Target, aspartate 1-decarboxylase: MQCTMLKAKLHQARVTHAELEYEGSCAIDGDLMDMAGILEYEQIQIYNIDNGERFETYAIRGEAGSKIISVNGAAAHKAQPGDRVIICAYANYTSAELINFKPSLIYMAEGNEVKGTSNAIPVQVA

Starting binder, a nanobody of 122 residues: EVQLVESGGGLVQPGGSLRLSCAASGFTFSDYAMSWVRQAPGKGLEWIGRIYPNGYAEYNPSLESLVTISRDNSKNTLYLQMNSLRAEDTATYYCAREVMDRFTLTLAMDYWGQGTTVTVSS

Predicted structure:
């Protein structure tokens, strides 16, 4: 049996560019991809906090250290520069792989700096 | 043709305030993040900050308390408000349009204004 699990998350990243005329993808600072464990061409889901849109695309590697998040091609209709997004990668895990499963959770601060990382979402108090 | 024209520079006393403008034409201004950059005499370029179409601004941390970037998308105009000016703020101030270079996947500024000069002197 396989389960689809959250492998990695960039939480509240800021879209820096939206390029309708570029080939469809989401260019992500390569350092952020490495930290999250997101591979080039890996499918990602993007949830736009500011407008409620949700869409999928694939990641391409932007210049390491640039802090870019660029939503390209048709997906540029779903996000504009300055929007906050959650970028998620999912993967299928067998029951054996789930025994030691930990997601890679990257929490973003201003300027797409990394505020912190975690392997679990903490208990949230109402 | 893309054009960026800065204005509002001049002589100002230390501790004073100044507001610079950048008039944009030849492109859809509301689609682009915009930057302010300055160059003091004999020095390299220093990035001041950027502002996104939705009004969210990011700043060089060393300048954050001294400057405010704003924009009016209906007038195709970018603004830089500077307060508590010091002699070291004497520079030529440029506005620039931000893009991601489609081939290198790097941040770039593809069009620049000619600059407006600010002199802070008593």
């Amino acid at each position: 049996m396989q389960c689809t699990m959250l492998k990695a998350k960039l939480h509240q990243a800021r879209v820096t560019h939206a390029e309708l005329e570029y080939e469809g993808s989401c260019a992500i600072d390569g350092d952020l991809m490495d930290m999250a464990g997101i591979l080039e061409y890996e499918q990602i889901q993007i949830y736009n906090i500011d407008n409620g849109e949700r869409f999928e695309t694939y990641a391409i590697r932007g210049e390491a250290g640039s802090k870019i998040i660029s939503v390209n091609g048709a997906a540029a209709h779903k996000a504009q520069p300055g929007d906050r997004v959650i970028i998620c990668a999912y993967a299928n895990y067998t029951s054996a792989e789930l025994i030691n499963f930990k997601p890679s959770l990257i929490y973003m601060a201003e300027g797409n700096e990394v505020k912190g990382t975690s392997n679990a979402i903490p208990v949230q108090v109402a | 043709e893309v054009q960026l024209v800065e204005s509002g520079g001049g002589l100002v006393q230390p501790g004073g305030s100044l507001r610079l403008s950048c008039a944009a034409s030849g492109f859809t201004f509301s689609d682009y993040a915009m930057s302010w950059v300055r160059q003091a005499p004999g020095k390299g370029l220093e990035w001041i900050g950027r502002i996104y179409p939705n009004g969210y601004a990011e700043y060089n941390p060393s300048l954050e308390s001294l400057v405010t970037i704003s924009r009016d998308n209906s007038k195709n105009t970018l603004y830089l408000q500077m307060n508590s000016l010091r002699a070291e703020d004497t520079a030529t101030y440029y506005c620039a349009r931000e893009v991601m270079d489609r081939f290198t996947l790097t941040l770039a500024m593809d069009y620049w204004g000619q600059g407006t000069t600010v002199t802070v002197s008593s």

The site spans several strands and loops of the target. In the starting design, the binder's CDR2 loop lies against target Arg14, Thr16, Pro81 and Gly82 and reaches Glu110 and Gly111. Its CDR3 loop covers a patch where the target's Tyr22, Ala27, Ile60 and Ile68 offer nonpolar surface alongside the polar His17, Glu63 and Ser70. Residues are numbered sequentially along each chain, not by an antibody scheme. None of these binders has been made or tested; all structures and outcomes are computed.

Does P53Q+L105G strengthen the binder's hold on the target?

Result: No, predicted binding is weaker than for the starting design. There, Pro53 in CDR2 rests against target Pro81, while Leu105 in CDR3 lies on target Ile60 and hydrogen-bonds, backbone to backbone, with target Glu63. The candidate cannot be placed reliably on the target. Both changes remove nonpolar contact surface and probably loosen a loop, so either could be responsible.

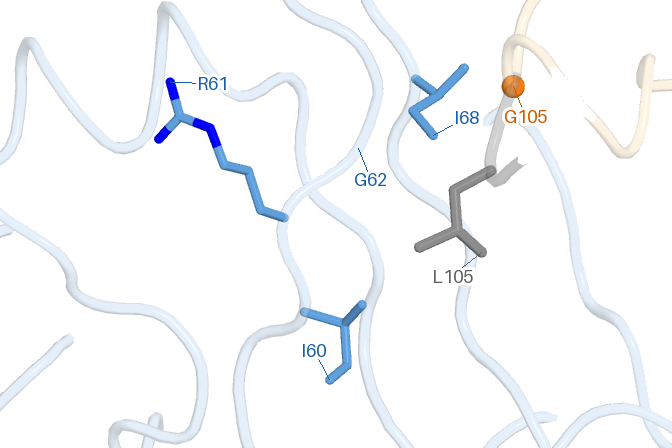
L105G is shown with target Ile60, Arg61, Gly62 and Ile68, with the old side chain in gray, the new residue in orange and the target's residues in blue. Throughout, dashed lines are the polar contacts of just the one model drawn; only those that persist from model to model count as bonds in the text.

Is L105Y a favourable change for binding the target?

Result: No, it is predicted to be unfavourable. With tyrosine replacing the CDR3 leucine that meets target Ile60, the binding arrangement becomes uncertain. The spot may suit a compact aliphatic side chain better than a long aromatic one with a polar tip.

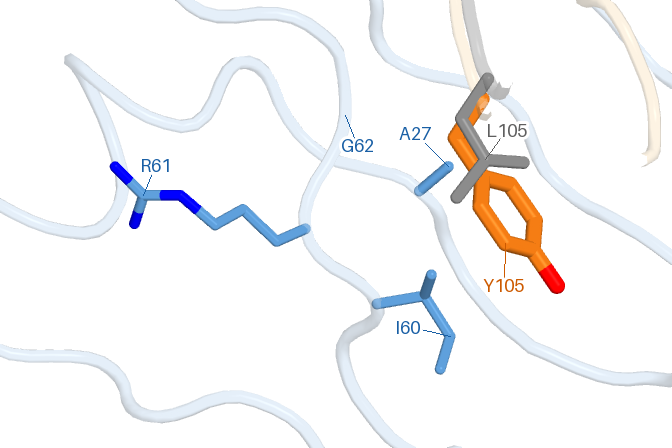
L105Y is shown with target Ala27, Ile60, Arg61 and Gly62.

Does A57L help or hurt?

Result: It hurts predicted binding badly. Ala57 in CDR2 has no steady contact with the target, and the candidate has no dependable bound structure, so contacts do not explain the loss. A larger side chain might disturb the shape of CDR2 itself.

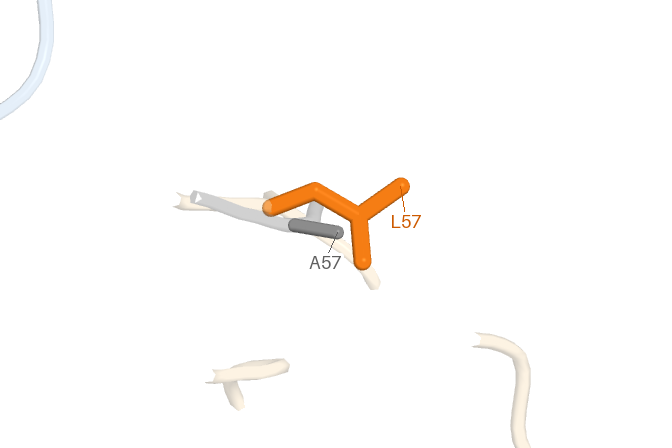
A57L is laid onto the earlier design's pose, with no target residue close enough to draw.

With Y52T+R102V, is binding tightened or loosened?

Result: Greatly loosened, by the prediction. Tyr52 in CDR2 spreads across target Arg14, Thr16, Pro81 and Gly82, and Arg102 in CDR3 leans on target Tyr22. With both replaced, no clear placement emerges. The short, branched replacements probably cannot reach as far, though this candidate does not separate their effects.

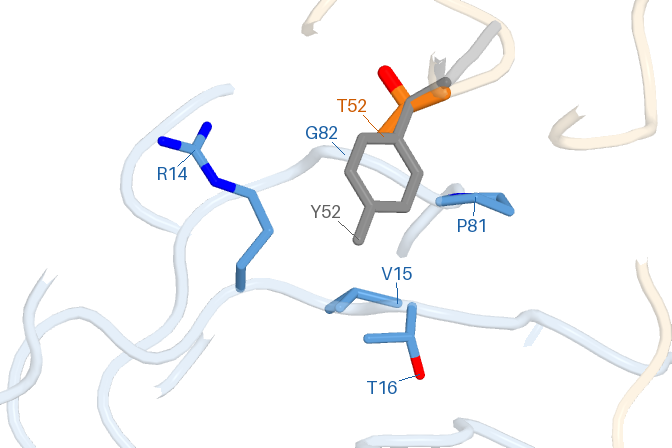
Y52T is laid onto the earlier design's pose beside target Arg14, Thr16, Pro81 and Gly82.

Is binding preserved in the Y56L variant?

Result: Preserved and improved, as modelled. Tyr56 in CDR2 lies against target Arg14 and hydrogen-bonds to target Glu110; leucine keeps the first contact and gives up the second. Nearby, binder Asn54 loses its packing against target Gly82, binder Glu58 loses its hydrogen bond to target Gly111, and the binder's framework Glu64 no longer sits near the like-charged target Glu110. In CDR3, Val99 gains contact with target Glu19, and the Met100 backbone hydrogen-bonds to that same residue.

Nonpolar contact with target Arg14 seems sufficient at position 56, and the gain may come from reduced repulsion and a better seated CDR3. Y56L is carried forward in the best design so far.

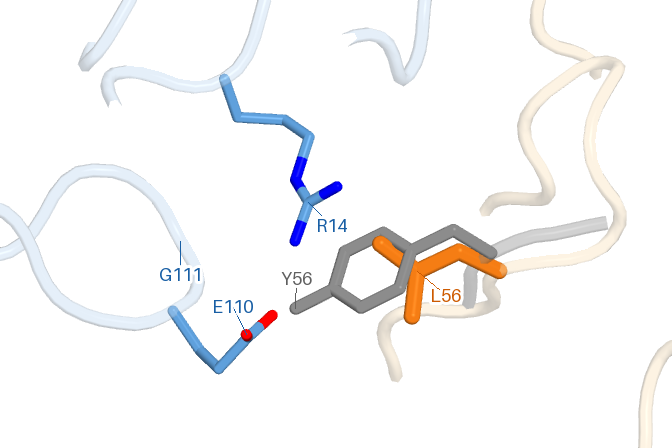
Y56L is shown with target Arg14, Glu110 and Gly111.

Does F103L+T106G strengthen the binder's hold?

Result: Yes, it strengthens predicted binding. Both changes are in CDR3. Position 103 has no steady target contact with either side chain. Thr106 presses against target Glu63, whereas glycine only grazes target Glu63, Ser66 and Ile68. Binder Val99 trades its contact with target Glu19 for a backbone hydrogen bond to target His17. Binder Met100 settles against target Glu19, losing its contact with target Ala27 and its backbone hydrogen bond to target Tyr22. Binder Glu58 regains its bond to target Gly111.

Glycine's small size and backbone freedom may let the loop fit better, but neither change can take the credit alone. Both join Y56L in the best design so far.

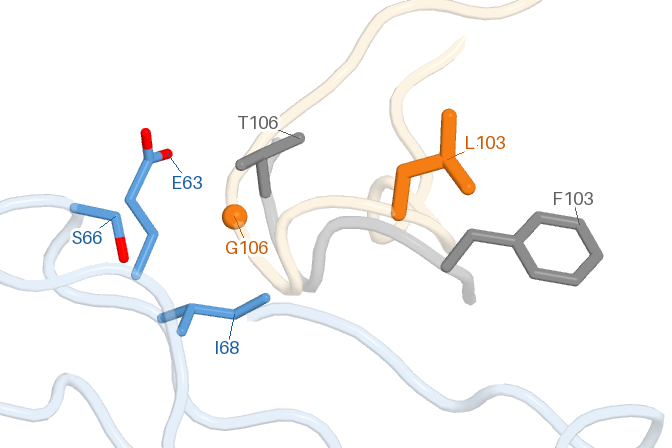
F103L+T106G is shown with target Glu63, Ser66 and Ile68.

Is E58D+E98D a favourable pair of changes?

Result: No, it is computed to be strongly unfavourable. Glu58 in CDR2 hydrogen-bonds to the backbone of target Gly111, and Glu98 in CDR3 just brushes target His17. The candidate's position on the target is unresolved. Aspartate keeps the charge but is one carbon shorter, so reach or geometry probably matters at one or both positions.

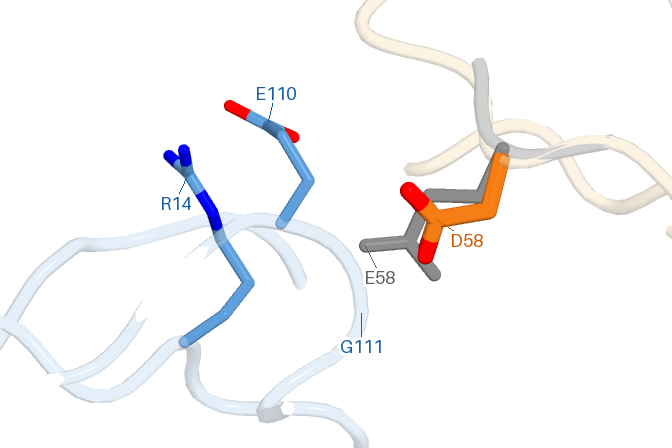
E58D is laid onto the earlier design's pose near target Arg14, Glu110 and Gly111.

Does G106L help or hurt?

Result: It hurts, and the predicted loss is large. Gly106 in CDR3 skims target Glu63, Ser66 and Ile68, and with leucine there the binder has no reliable placement. A bulky nonpolar group may crowd this partly polar spot.

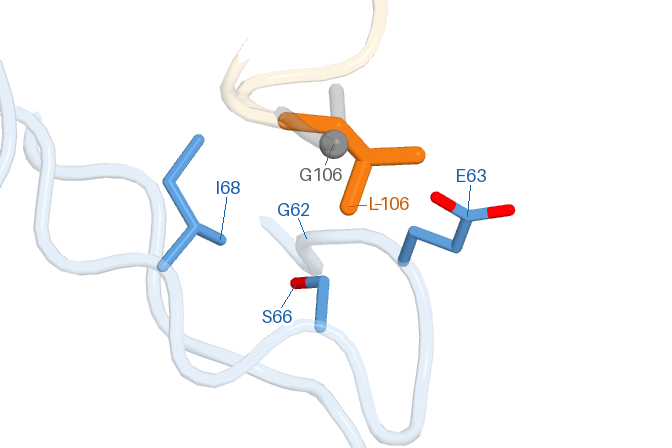
G106L is laid onto the earlier design's pose beside target Gly62, Glu63, Ser66 and Ile68.

With Y52T alone, is binding tightened or loosened?

Result: Much looser, as predicted. Without the CDR2 ring that covers target Arg14, Thr16, Pro81 and Gly82, no trustworthy complex emerges. This change is therefore damaging even with binder Arg102 intact. Threonine retains a hydroxyl but presumably cannot replace the broad, flat surface of tyrosine.

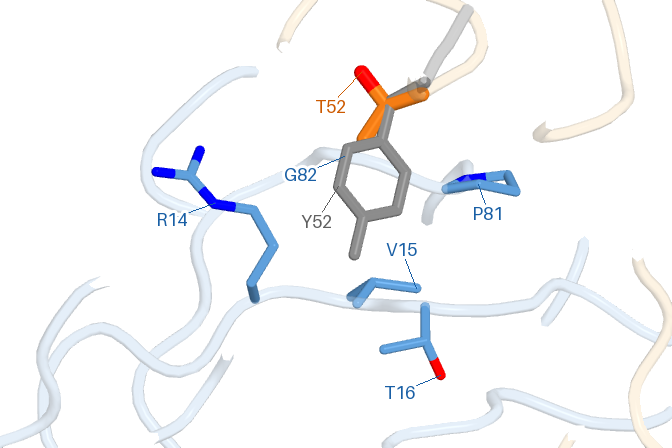
Y52T is laid onto the earlier design's pose with target Arg14, Val15, Thr16, Pro81 and Gly82.

Is binding preserved in the G106I variant?

Result: No, predicted binding is sharply reduced. Glycine's light contact with target Glu63, Ser66 and Ile68 gives way to an uncertain arrangement. Isoleucine branches closer to the backbone than leucine yet also fares badly, suggesting that nonpolar bulk of either shape is unwelcome at this point in CDR3.

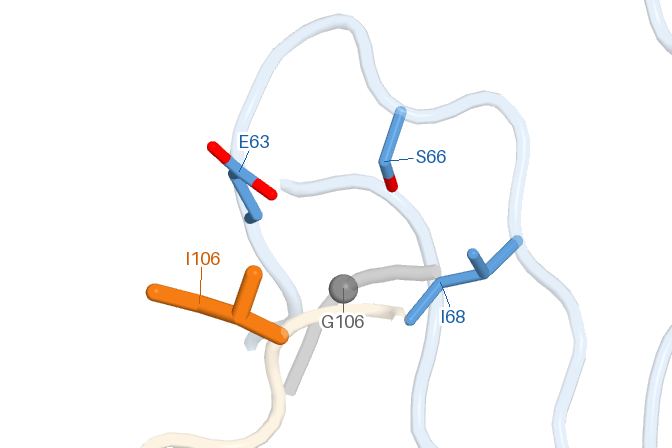
G106I is shown with target Glu63, Ser66 and Ile68.

Does L105D strengthen the binder's hold?

Result: No, modelled binding gets far weaker. In the best design so far, Leu105 of CDR3 nestles against target Tyr22 and Ile60 and pairs its backbone with that of target Glu63. The aspartate variant cannot be positioned with any certainty. It would put a negative charge against nonpolar surface and near a glutamate, both likely to be costly. Together with the tyrosine and glycine candidates, this points to a need for a medium-sized hydrophobic residue.

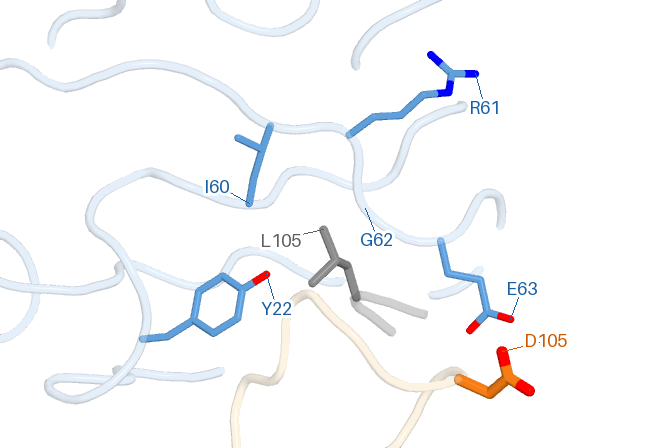
L105D is laid onto the earlier design's pose beside target Tyr22, Ile60 and Glu63.

Is S30N a favourable change for binding the target?

Result: Yes, it is predicted to be favourable. Ser30 in CDR1 has no steady target contact, while the longer asparagine just reaches target Gln80. An amide is a reasonable neighbour for glutamine, but so faint a contact does not fully explain the gain. S30N joins Y56L+F103L+T106G in the best design so far.

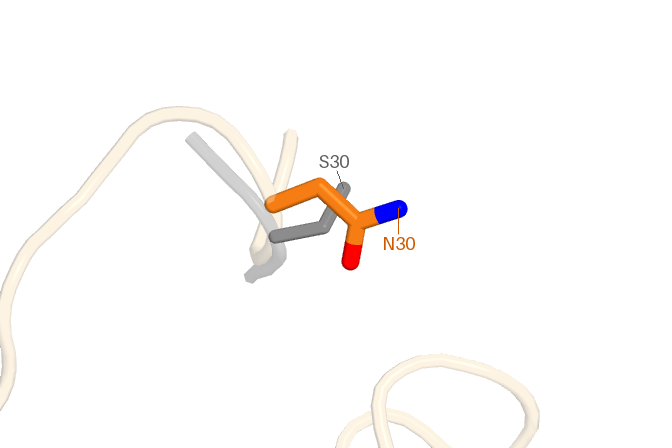
S30N is shown with no target residue close enough to draw.

Does N54D help or hurt?

Result: It is expected to hurt a great deal. Asn54 in CDR2 hydrogen-bonds to the backbone of target Gly82, and the candidate yields no convincing bound structure. Aspartate has nearly the same shape, but it is charged and lacks the amide's hydrogen-bond donor. Losing that donor, or bringing a negative charge near target Asp83, could account for the result.

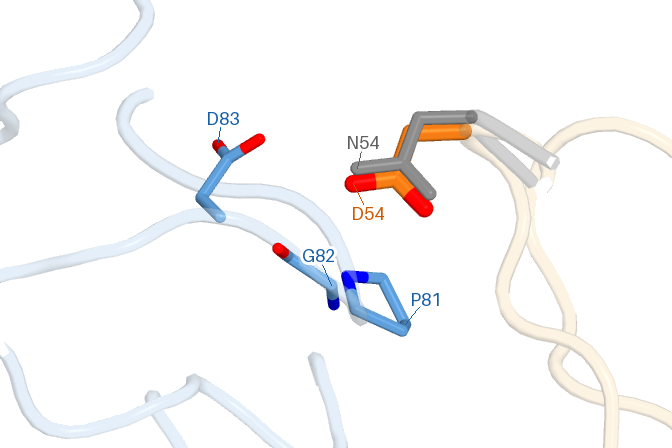
N54D is laid onto the earlier design's pose beside target Pro81, Gly82 and Asp83.

With Y52W, is binding tightened or loosened?

Result: Loosened by a wide margin, in the prediction. Tryptophan at this CDR2 position still meets target Arg14, Pro81 and Gly82, but loses tyrosine's contact with target Thr16. Since both the smaller threonine and the larger tryptophan do much worse, the site appears to favour tyrosine's particular size and shape.

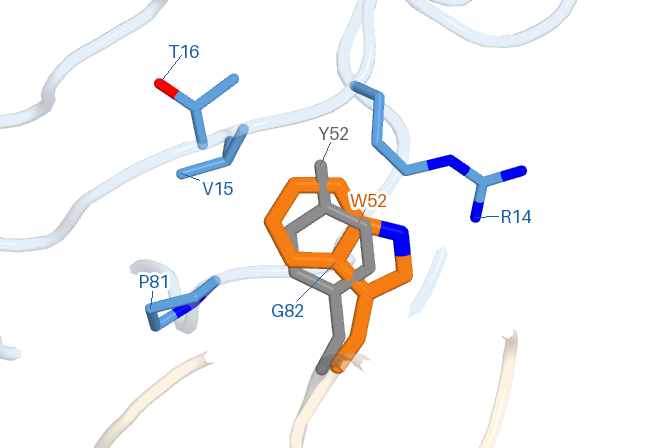
Y52W is shown with target Arg14, Thr16, Pro81 and Gly82.

Is binding preserved in the G106R variant?

Result: No, predicted binding is reduced. Where glycine makes only glancing contact, arginine lies against target Glu63 and forms a salt bridge with it. Elsewhere in CDR3, however, Arg102 loses a salt bridge to target Glu19, and Val99 loses its backbone hydrogen bond to target His17. Binder Met100 stops resting on target Glu19, while recovering its contact with target Ala27 and its backbone bond to target Tyr22.

The new salt bridge seems not to repay the rearrangement of the loop. Arginine's flexibility and complementary charge may explain why it does less harm than leucine or isoleucine.

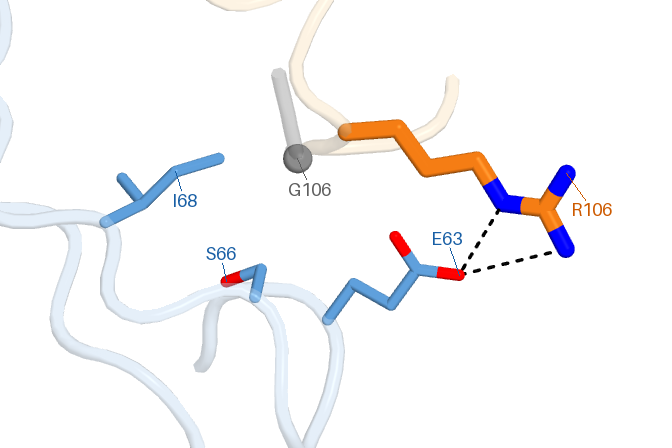
G106R is shown with target Glu63, Ser66 and Ile68.

Does V99Y+M100W strengthen the binder's hold?

Result: No, computed binding is much weaker. In CDR3, Val99 hydrogen-bonds through its backbone to target His17. Its neighbour Met100 does the same with target Glu19 and fits among target Glu19, Tyr22, Ile68 and Ser70. The candidate has no well-defined placement. Two large rings may overfill a space that suits valine and flexible methionine, though either change could dominate.

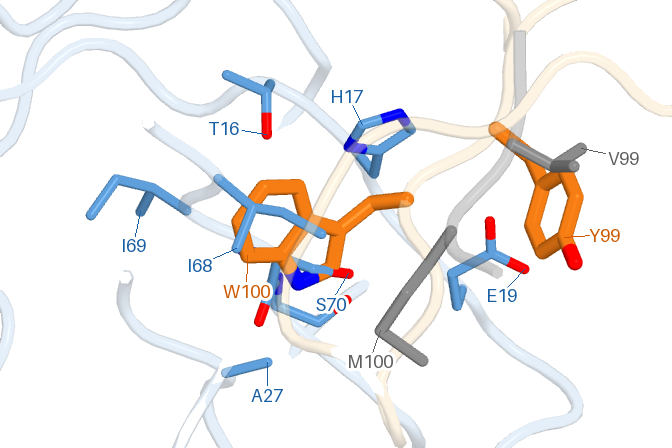
V99Y+M100W is laid onto the earlier design's pose near target His17, Glu19, Ala27, Ile68 and Ser70.

Is T104V a favourable change for binding the target?

Result: No, the prediction is strongly unfavourable. Thr104 in CDR3 sits against target Glu63, and their backbones hydrogen-bond. With valine, the bound arrangement is in doubt. Valine is almost the same shape, with a methyl in place of the hydroxyl, so that hydroxyl may help shape the loop or suit the polar surroundings. The backbone bond alone does not explain the loss.

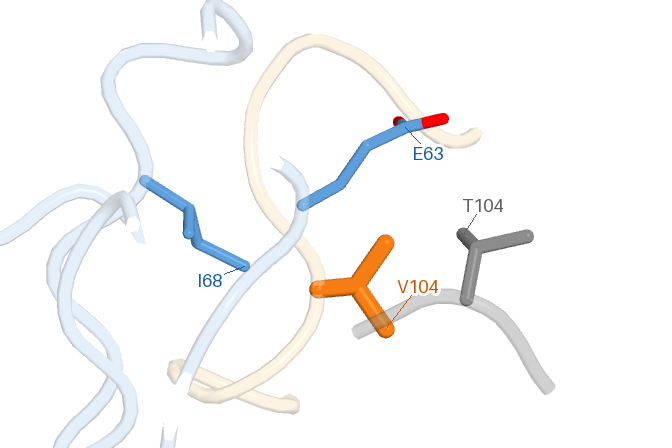
T104V is laid onto the earlier design's pose beside target Glu63 and Ile68.

Does N30S+T104G help or hurt?

Result: It hurts predicted binding severely. The candidate removes the CDR1 asparagine that brushes target Gln80 and the CDR3 threonine side chain that meets target Glu63, and it cannot be placed reliably. N30S undoes an earlier gain, and glycine, like valine, lacks the hydroxyl at position 104. Both may contribute, in unknown shares.

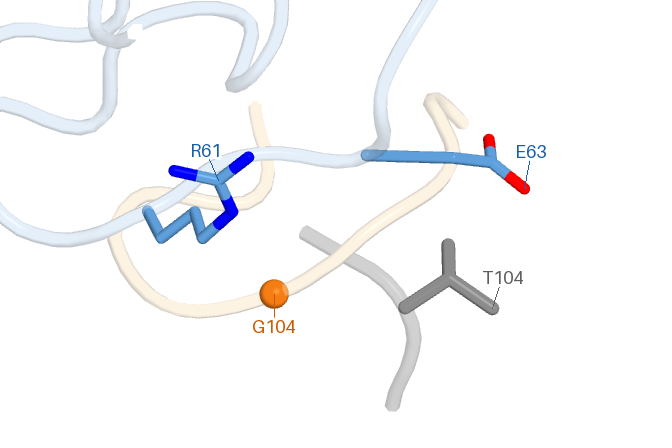
T104G is laid onto the earlier design's pose beside target Arg61 and Glu63.

Which design is best overall?

The design carrying S30N+Y56L+F103L+T106G is predicted to bind far better than the start, and its interface is modelled with confidence.

Its sequence is: EVQLVESGGGLVQPGGSLRLSCAASGFTFNDYAMSWVRQAPGKGLEWIGRIYPNGLAEYNPSLESLVTISRDNSKNTLYLQMNSLRAEDTATYYCAREVMDRLTLGLAMDYWGQGTTVTVSS

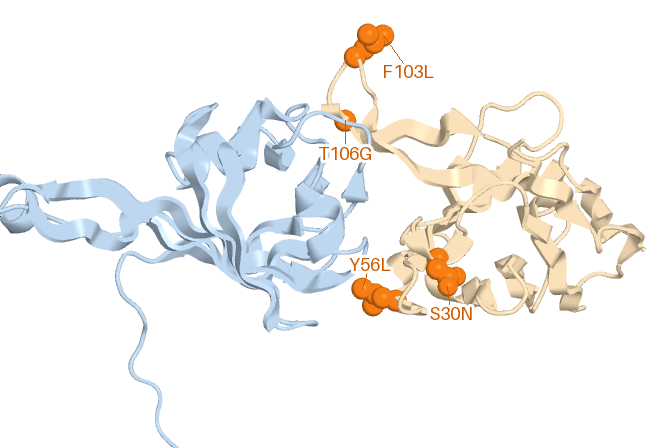
The whole final complex is shown with the target in pale blue, the binder in pale orange and the side chains that differ from the start as orange spheres.

What does this target want from a binder?

In CDR2, the predictions favour tyrosine at 52 across target Arg14, Thr16, Pro81 and Gly82, a neutral asparagine at 54 for the backbone of target Gly82, and leucine over tyrosine at 56 against target Arg14. Binder Pro53 adds contact with target Pro81. In CDR1, asparagine is preferred to serine at 30.

In CDR3, they favour a loop whose backbone can hydrogen-bond to the target: binder Val99 to target His17, binder Met100 to target Glu19, and binder Thr104 and Leu105 to target Glu63. The binder's nonpolar Met100, Leu105 and Leu107 between them cover target Tyr22, Ile60 and Ile68, while its Arg102 pairs with target Glu19 and leans on target Tyr22. Position 104 does best as threonine, and 106 as glycine, which enters together with Leu103.

The predictions argue against resizing binder Tyr52, placing aspartate at 54 or 105, placing tyrosine at 105, removing the hydroxyl at 104, or adding bulk at 57 or 106. Shortening both binder Glu58 and Glu98, or putting large rings at both 99 and 100, is also disfavoured. Even a new salt bridge can leave predicted binding weaker when the surrounding loop gives up contacts of its own.